# Mutating an antibody Fv against an XRE family regulator

The target is an XRE family transcriptional regulator from Bacteroidota, or possibly one domain of it: MLTEIEKFVIGEVKKLRTERNMSQADLALSIGVSIGFIGKVESLRYNSKYNLNHINNIAKTLNISPKDLLPKEHL

The starting antibody Fv has these heavy and light chains: VH: QVQLQQPGAELVKPGASVKMSCKASGYTLTNSATTWVKQRPGQGLEWIGDISSNDGEANYNEKFKSKATLTVDTSSSTAYMQLRSLTSEDSAVYYCARITLNLGKSGLLTGYWGQGTSVTVSS VL: DIVLTQSPVSLAVSLGQRATISCRASESDIDDDISYMYWYQQKPGQAPKLLIYRASIRASGIPARFSGSGSRTDFTLTIHPVEADDVATYYCQQIHDLTLTFGGGTKLEIK

Backbone model:
Amino acid sequence: MLTEIEKFVIGEVKKLRTERNMSQADLALSIGVSIGFIGKVESLRYNSKYNLNHINNIAKTLNISPKDLLPKEHL
Amino acid sequence: QVQLQQPGAELVKPGASVKMSCKASGYTLTNSATTWVKQRPGQGLEWIGDISSNDGEANYNEKFKSKATLTVDTSSSTAYMQLRSLTSEDSAVYYCARITLNLGKSGLLTGYWGQGTSVTVSS
Amino acid sequence: DIVLTQSPVSLAVSLGQRATISCRASESDIDDDISYMYWYQQKPGQAPKLLIYRASIRASGIPARFSGSGSRTDFTLTIHPVEADDVATYYCQQIHDLTLTFGGGTKLEIK
């Protein structure tokens, strides 16, 4: 079951990758995860979520700070 | 520079299993996924699945879920595929590939392919 | 799952001329994701080589005579001018609904 902070991070990643015209496959290839992984995470149906290493690699791919994927305040 | 090394050939009997390797040499990739592709003689390419060395997660073509098992050993930069319950339909060349989209910049895609492992299932 | 239908199955083209290979997907990509066609070249006895990704972007080291276009369900790989080194089988490939699918291939020969 996904927590509120996990859903927040998933939502931010989806928004930012979409703004850059990156497909789910493009992001997966960029951070070295299985081709279906981003799709599973974004569907919210598989209890799949990003770990800290994913978040760091996503931030590197998007050229942002990892903290930019987290809420400013606790949830 | 980067090379994916696969064993050249495997001769196996029906009903047996085979486990083949795909080893990166000349460069160690810790954040990559290994894709596996089947090609029967004179036929096209068929995706089997992929596995991430980042988190060990695999994704399979449904057709191959009961046939193939993908694993990775990150310490040796080696991916493995095991095929079980072999039949003549499994006689094919099996390729591994690592495809990477350039991080944070131009979006350039690079891909490395192994030379393939030829599996022959004969009675 | 989607089906990728390539046409023609084979073609023969004179040196210096244009080769046009089409790939049709049975469905367009799903929902709010952007996914385009990938193209591969495979020479006899060799592994496939990525030519084009995202329908129109050449992979690293691929010469400009290879170009891709198309959207939704209809995609085209163009080779112009055709050179002797281009004798190969060409495959389209797409990622759709967590799966990766290849087309049946198009064999290019020199006339």

The site is a largely helical surface, running from about Asn21 to Lys40 of the target and also taking in His54 and Thr61. In the starting model, heavy CDR-H3 lies over target Asp26, Leu29 and Ser30, while CDR-H2 follows the loop from Gly32 to Ile35. The light chain meets target Asn21 and Asp26, and its CDR-L3 covers Ile35 and the helix that follows.

All structures and binding outcomes here are computer predictions, not measurements. Residues are numbered sequentially along each chain, not by an antibody scheme. Each mutant is compared with the baseline, meaning the best design so far.

Mutant 1. Heavy L103F, in CDR-H3, gives much higher predicted affinity. The leucine rests against target Ser30 and Thr61, whereas the phenylalanine lies against Met22 and Asp26. Nearby, the backbone of heavy Leu101 gains hydrogen bonds to target Ser30 and the Leu29 backbone, and heavy framework residue Trp47 now meets target Ile35. The larger ring seems to find a different resting place, which may let the whole loop sit better. This mutant becomes the baseline.

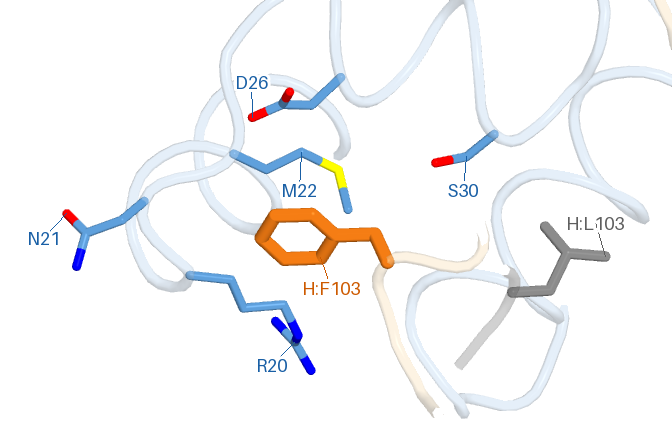
Heavy L103F, with the old binder overlaid on the new pose, showing the old side chain in gray, the new one in orange and target Arg20, Asn21, Met22, Asp26 and Ser30 in blue. These views use one predicted model apiece and draw its polar contacts as dashes; the text follows the consensus of the predictions, so the two can differ.

Mutant 2. Light R54K, in CDR-L2, is strongly disfavored by the calculation. Lysine keeps arginine's salt bridge to target Asp26, so the local contact does not explain the drop. The losses are elsewhere: heavy Trp47 leaves target Ile35, and light Asp33 loses its salt bridge to target Arg17 and its hydrogen bond to the Gln24 backbone. Arginine's longer reach and flat, branched tip may hold the Fv in a position that charge alone cannot maintain. Arginine stays.

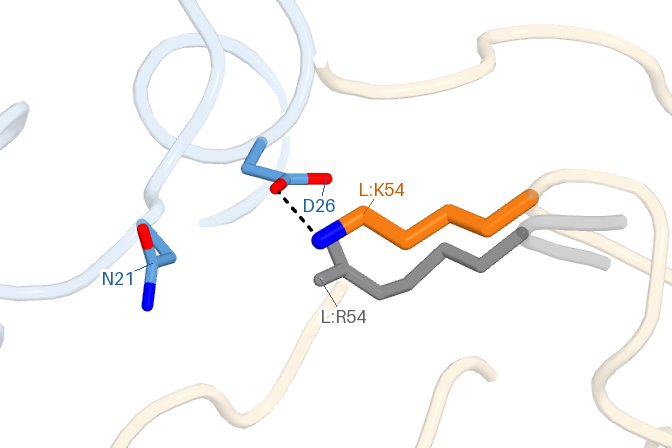
Light R54K beside target Asn21 and Asp26.

Mutant 3. With light D31F, in CDR-L1, predicted affinity is higher. The aspartate has no lasting contact with the target, but the phenylalanine leans on target Ser43 and hydrogen bonds to Gln24 through its own backbone. Its neighbors change roles too. Light Asp32 now touches target Gln24 and bonds to its backbone, and light Ile34 reaches target Ser23. In exchange, light Asp33 gives up its bonds to target Arg17 and Gln24, and heavy Phe103 leaves target Asp26. The benefit may come from both the ring's added surface and the reseated loop. The baseline now carries heavy L103F and light D31F.

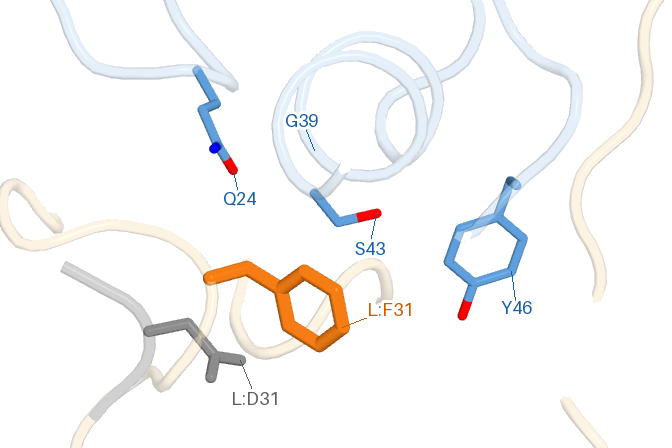
Light D31F with target Gln24, Gly39, Ser43 and Tyr46.

Mutant 4. Heavy L101D, in CDR-H3, lowers predicted affinity sharply. Leucine lies across target Asp26 and Leu29, with its backbone hydrogen bonded to Leu29 and Ser30. Aspartate merely rests against Ser30. Heavy Asp55 also loses its hydrogen bond to target His54, and heavy Phe103 loses a contact it has in the baseline with target Arg20. A carboxylate is probably a poor neighbor for both the greasy Leu29 and the negatively charged Asp26. The mutation is dropped.

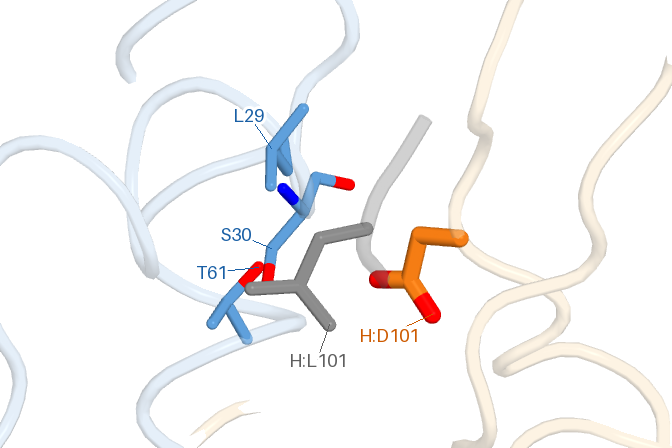
Heavy L101D near target Leu29, Ser30 and Thr61, with the old binder overlaid on the new pose.

Mutant 5. Heavy N54Q, in CDR-H2, leaves predicted affinity about the same. Both amides hydrogen bond to the backbone of target Ile31, and the longer glutamine also bonds to Asn57. Light Tyr36 picks up a hydrogen bond to target Asn21 as well. Such bonds may add little because polar groups must give up bonds with water to form them. The baseline keeps its asparagine.

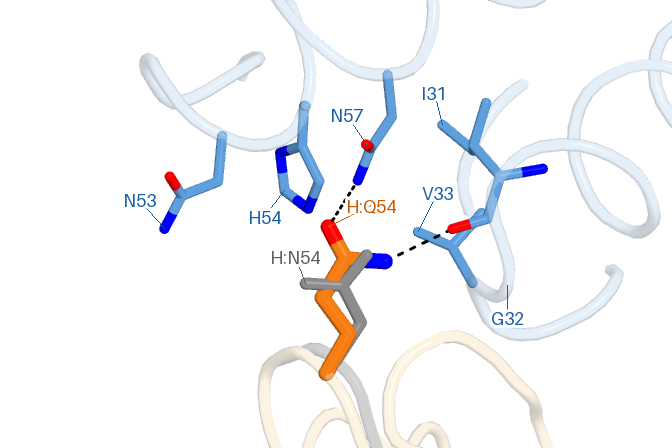
Heavy N54Q among target Ile31, Gly32, Val33, Asn53, His54 and Asn57.

Mutant 6. The calculation strongly disfavors light L98G, in CDR-L3. Leucine spreads over target Gly36, Gly39, Lys40 and Tyr46, while glycine only grazes Ile35 and Gly36. Light Phe31 also comes away from target Gln24 and Ser43, and heavy Phe103 trades target Arg20 for Asp26. The target's glycines leave room along the helix face, and leucine likely supplies the bulk to fill it. Leucine is retained.

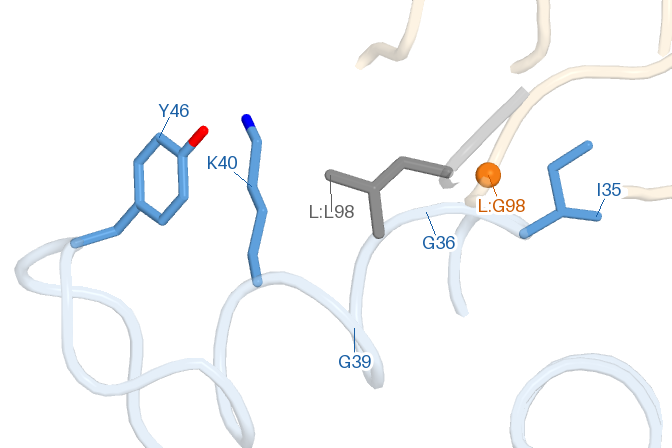
Light L98G with target Ile35, Gly36, Gly39, Lys40 and Tyr46.

Mutant 7. Heavy T100W, in CDR-H3, is neither favored nor disfavored by the calculation. Threonine and tryptophan both just brush target Leu29, although the backbone of heavy Gly104 gains a hydrogen bond to target Asn63. The big ring apparently finds little extra surface to cover, and it is not carried forward.

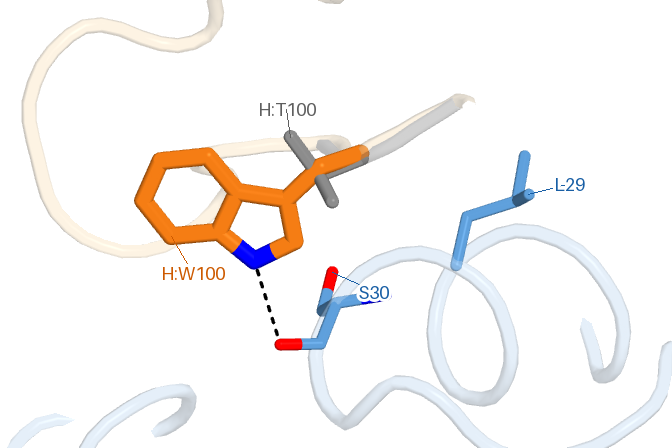
Heavy T100W near target Leu29 and Ser30.

Mutant 8. For heavy E57F, in CDR-H2, predicted affinity is essentially unchanged. Glutamate makes only glancing contact with target Ser34. Phenylalanine settles against target Phe37, and heavy Asp50 gains a hydrogen bond to target Ser34. Pairing aromatic rings is often useful, and the contacts do not show why it brings no gain here. Glutamate stays.

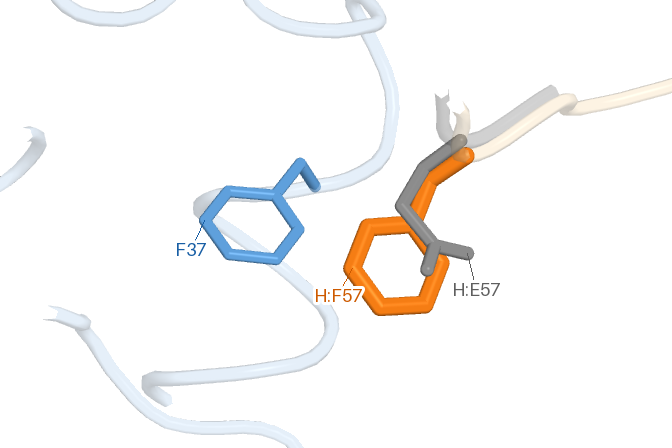
Heavy E57F beside target Phe37.

Mutant 9. Heavy S32P, in CDR-H1, makes no real difference to predicted affinity. Either residue only skims target Gly32, and no other contacts change. The loop appears to accept proline's restricted backbone without profiting from it, so the baseline stands.

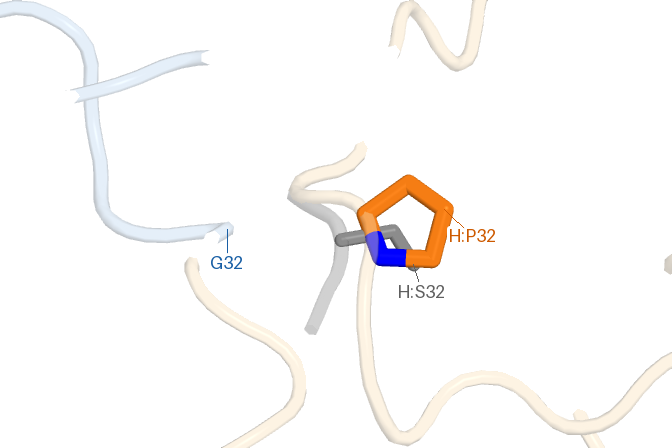
Heavy S32P next to target Gly32.

Mutant 10. With light I34S, in CDR-L1, predicted affinity is lower. Isoleucine sits against target Thr18, Asn21 and Ser23, but serine holds no consistent contact. Light Asp32 loses the salt bridge it makes to target Arg17 in the baseline, and heavy Trp47 and Phe103 part from target Ile35 and Arg20, respectively. Although isoleucine's partners are polar, its size and shape seem to suit them better than a short hydroxyl side chain does. Isoleucine is kept.

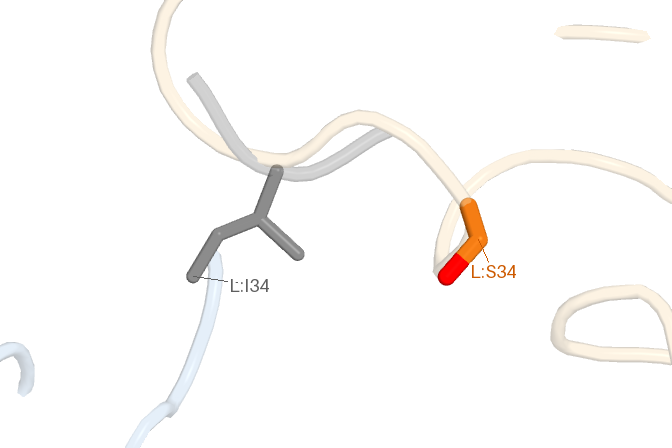
Light I34S, with the old binder overlaid on the new pose and no target residue close enough to draw.

Mutant 11. Heavy G104Y, in CDR-H3, comes out level with the baseline in the calculation. Glycine scarcely reaches target Thr61, whereas tyrosine lies against Thr61 and Asn63 and hydrogen bonds to the latter. The new contacts might be offset by the loss of glycine's backbone freedom, though that is only a guess. The mutation is not adopted.

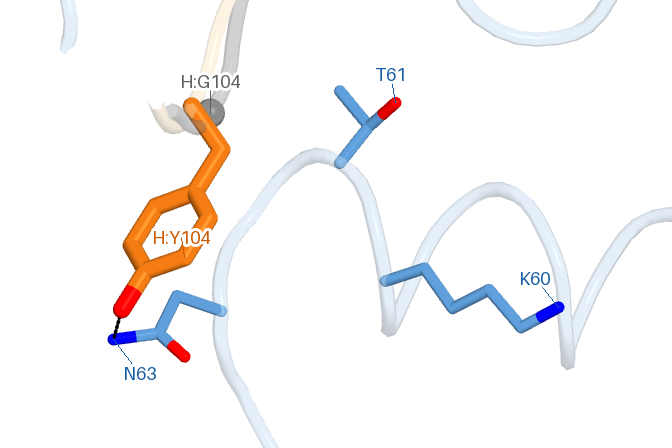
Heavy G104Y with target Lys60, Thr61 and Asn63.

Mutant 12. Heavy N31D, in CDR-H1, leaves predicted affinity roughly where it is. Asparagine hydrogen bonds to target Asn57, while aspartate has only faint contact with Ile31 and Gly32. Together with heavy N54Q, this suggests that a bond to target Asn57 matters little, whether gained or lost. The baseline is unchanged.

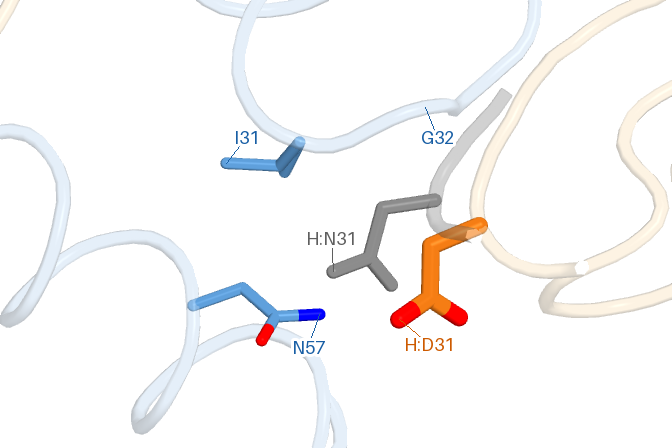
Heavy N31D near target Ile31, Gly32 and Asn57.

Mutant 13. Light Y36G, in CDR-L1, is disfavored by the calculation. Tyrosine covers target Ser23 and Asp26 and hydrogen bonds to the Asn21 backbone, and glycine does none of this. Light Phe31 also loses target Gln24 and Ser43, and heavy Trp47 loses target Ile35. Light Ser35 gains a hydrogen bond to target Ser23 and heavy Asp50 moves against target Ile35, but these seem not to replace a side chain that offers both a broad ring and a polar tip. Tyrosine remains.

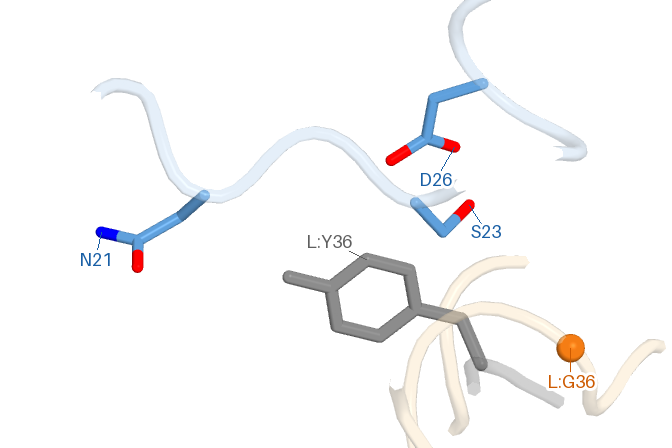
Light Y36G beside target Asn21, Ser23 and Asp26.

Mutant 14. For light D32T, in CDR-L1, predicted affinity is much lower. Aspartate forms a salt bridge with target Arg17, touches Gln24 and hydrogen bonds to the Gln24 backbone. Neutral threonine makes no stable contact at all. Light Phe31 also loses its bond to target Gln24, and heavy Trp47 and Phe103 again leave target Ile35 and Arg20. The carboxylate probably anchors this loop and helps position the rest of the Fv. Aspartate stays.

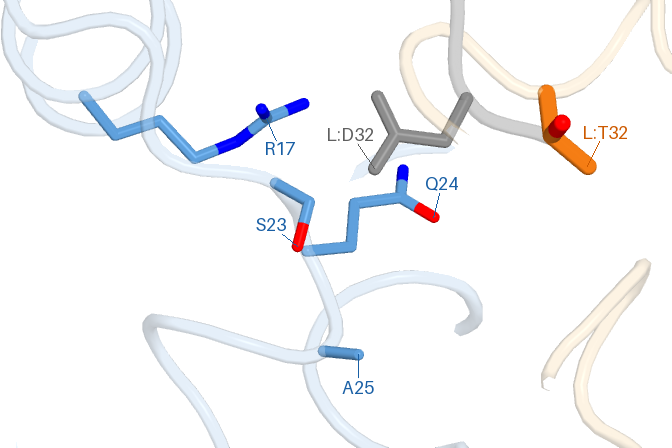
Light D32T with target Arg17, Ser23, Gln24 and Ala25.

Mutant 15. The calculation disfavors light L100P, in CDR-L3. Both residues contact target Ile35, so that contact alone does not explain the result. Farther away, light Phe31 loses target Gln24 and Ser43, and heavy Phe103 loses target Arg20. Meanwhile heavy Asp50 gains a hydrogen bond to target Ser34, and light Asp33 meets target Ser23. Proline may reshape the loop enough to shift how the Fv sits. The baseline keeps leucine.

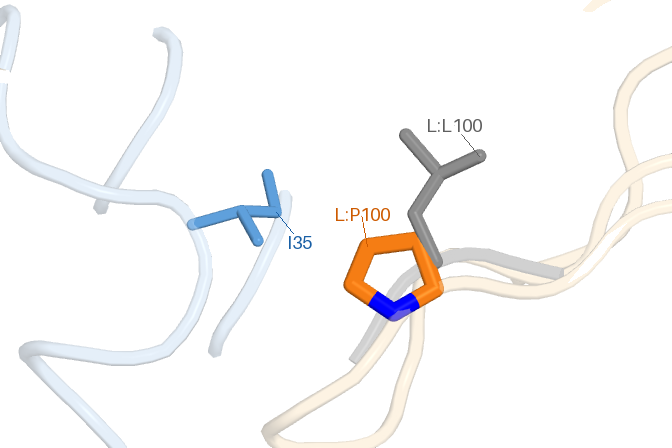
Light L100P next to target Ile35.

Mutant 16. Heavy L101F, in CDR-H3, gives about the same predicted affinity as the baseline. Like leucine, phenylalanine lies on target Asp26 and Leu29 and bonds to Ser30 through its backbone, although the backbone bond to Leu29 is gone. Set beside heavy L101D, this suggests that the position needs a sizable hydrophobic side chain but allows some variety in shape. Leucine is kept.

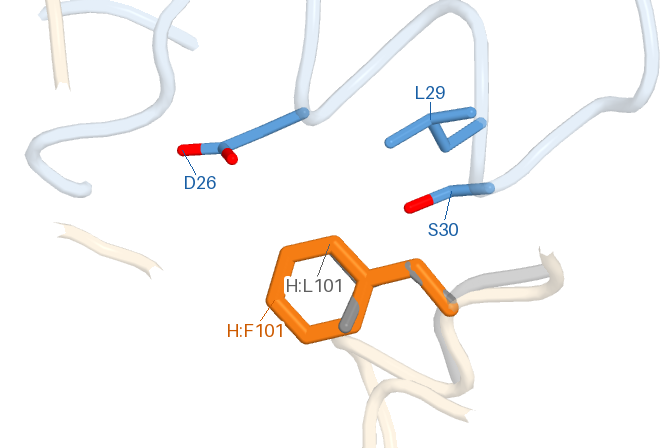
Heavy L101F with target Asp26, Leu29 and Ser30.

The best design overall is heavy L103F/light D31F, with much higher predicted affinity than the starting Fv and a confidently modeled interface. Its sequence is: VH: QVQLQQPGAELVKPGASVKMSCKASGYTLTNSATTWVKQRPGQGLEWIGDISSNDGEANYNEKFKSKATLTVDTSSSTAYMQLRSLTSEDSAVYYCARITLNFGKSGLLTGYWGQGTSVTVSS VL: DIVLTQSPVSLAVSLGQRATISCRASESDIFDDISYMYWYQQKPGQAPKLLIYRASIRASGIPARFSGSGSRTDFTLTIHPVEADDVATYYCQQIHDLTLTFGGGTKLEIK

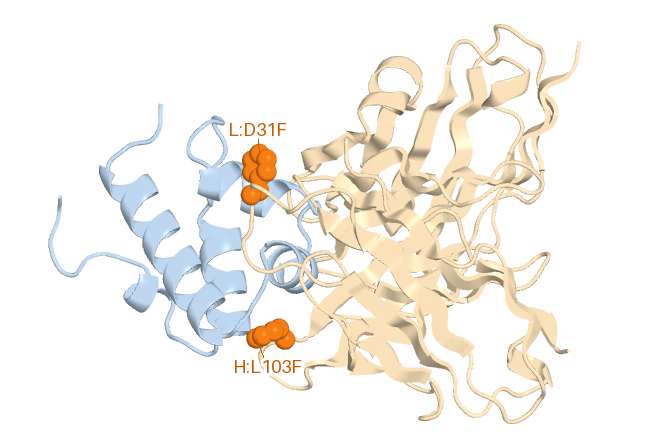
The whole final complex, with the target in pale blue, the binder in pale orange and the side chains changed by heavy L103F/light D31F as orange spheres.

So what does this target want from a binder? On the heavy chain, the predictions favor hydrophobic side chains in CDR-H3: phenylalanine at 103, which ends up against target Arg20 and Met22, and leucine or phenylalanine at 101, over target Asp26 and Leu29. Heavy Asp50, Ser52 and Asp55 supply hydrogen bonds in the model, but no mutant tests their importance.

On the light chain, the predictions favor a CDR-L1 that combines bulk with a well-placed charge. That means phenylalanine at 31 by target Ser43, aspartate at 32 for target Arg17 and Gln24, and isoleucine at 34 and tyrosine at 36 around target Asn21 and Ser23. They also favor light Arg54 opposite target Asp26, light Leu98 over the target's Gly36 and Gly39, and light Leu100 against target Ile35.

The changes to avoid, according to the calculation, are shrinking light 34, 36 or 98 to a very small residue, replacing the acid at light 32 with threonine, and putting aspartate at heavy 101. Lysine at light 54 and proline at light 100 are disfavored too, even though each keeps its local contact. The mutations tried at heavy 31, 32, 54, 57, 100 and 104 are tolerated but bring no predicted gain, even when they add contacts. The predictions appear to reward keeping CDR-H3 and the light chain loops seated together more than adding contacts around them.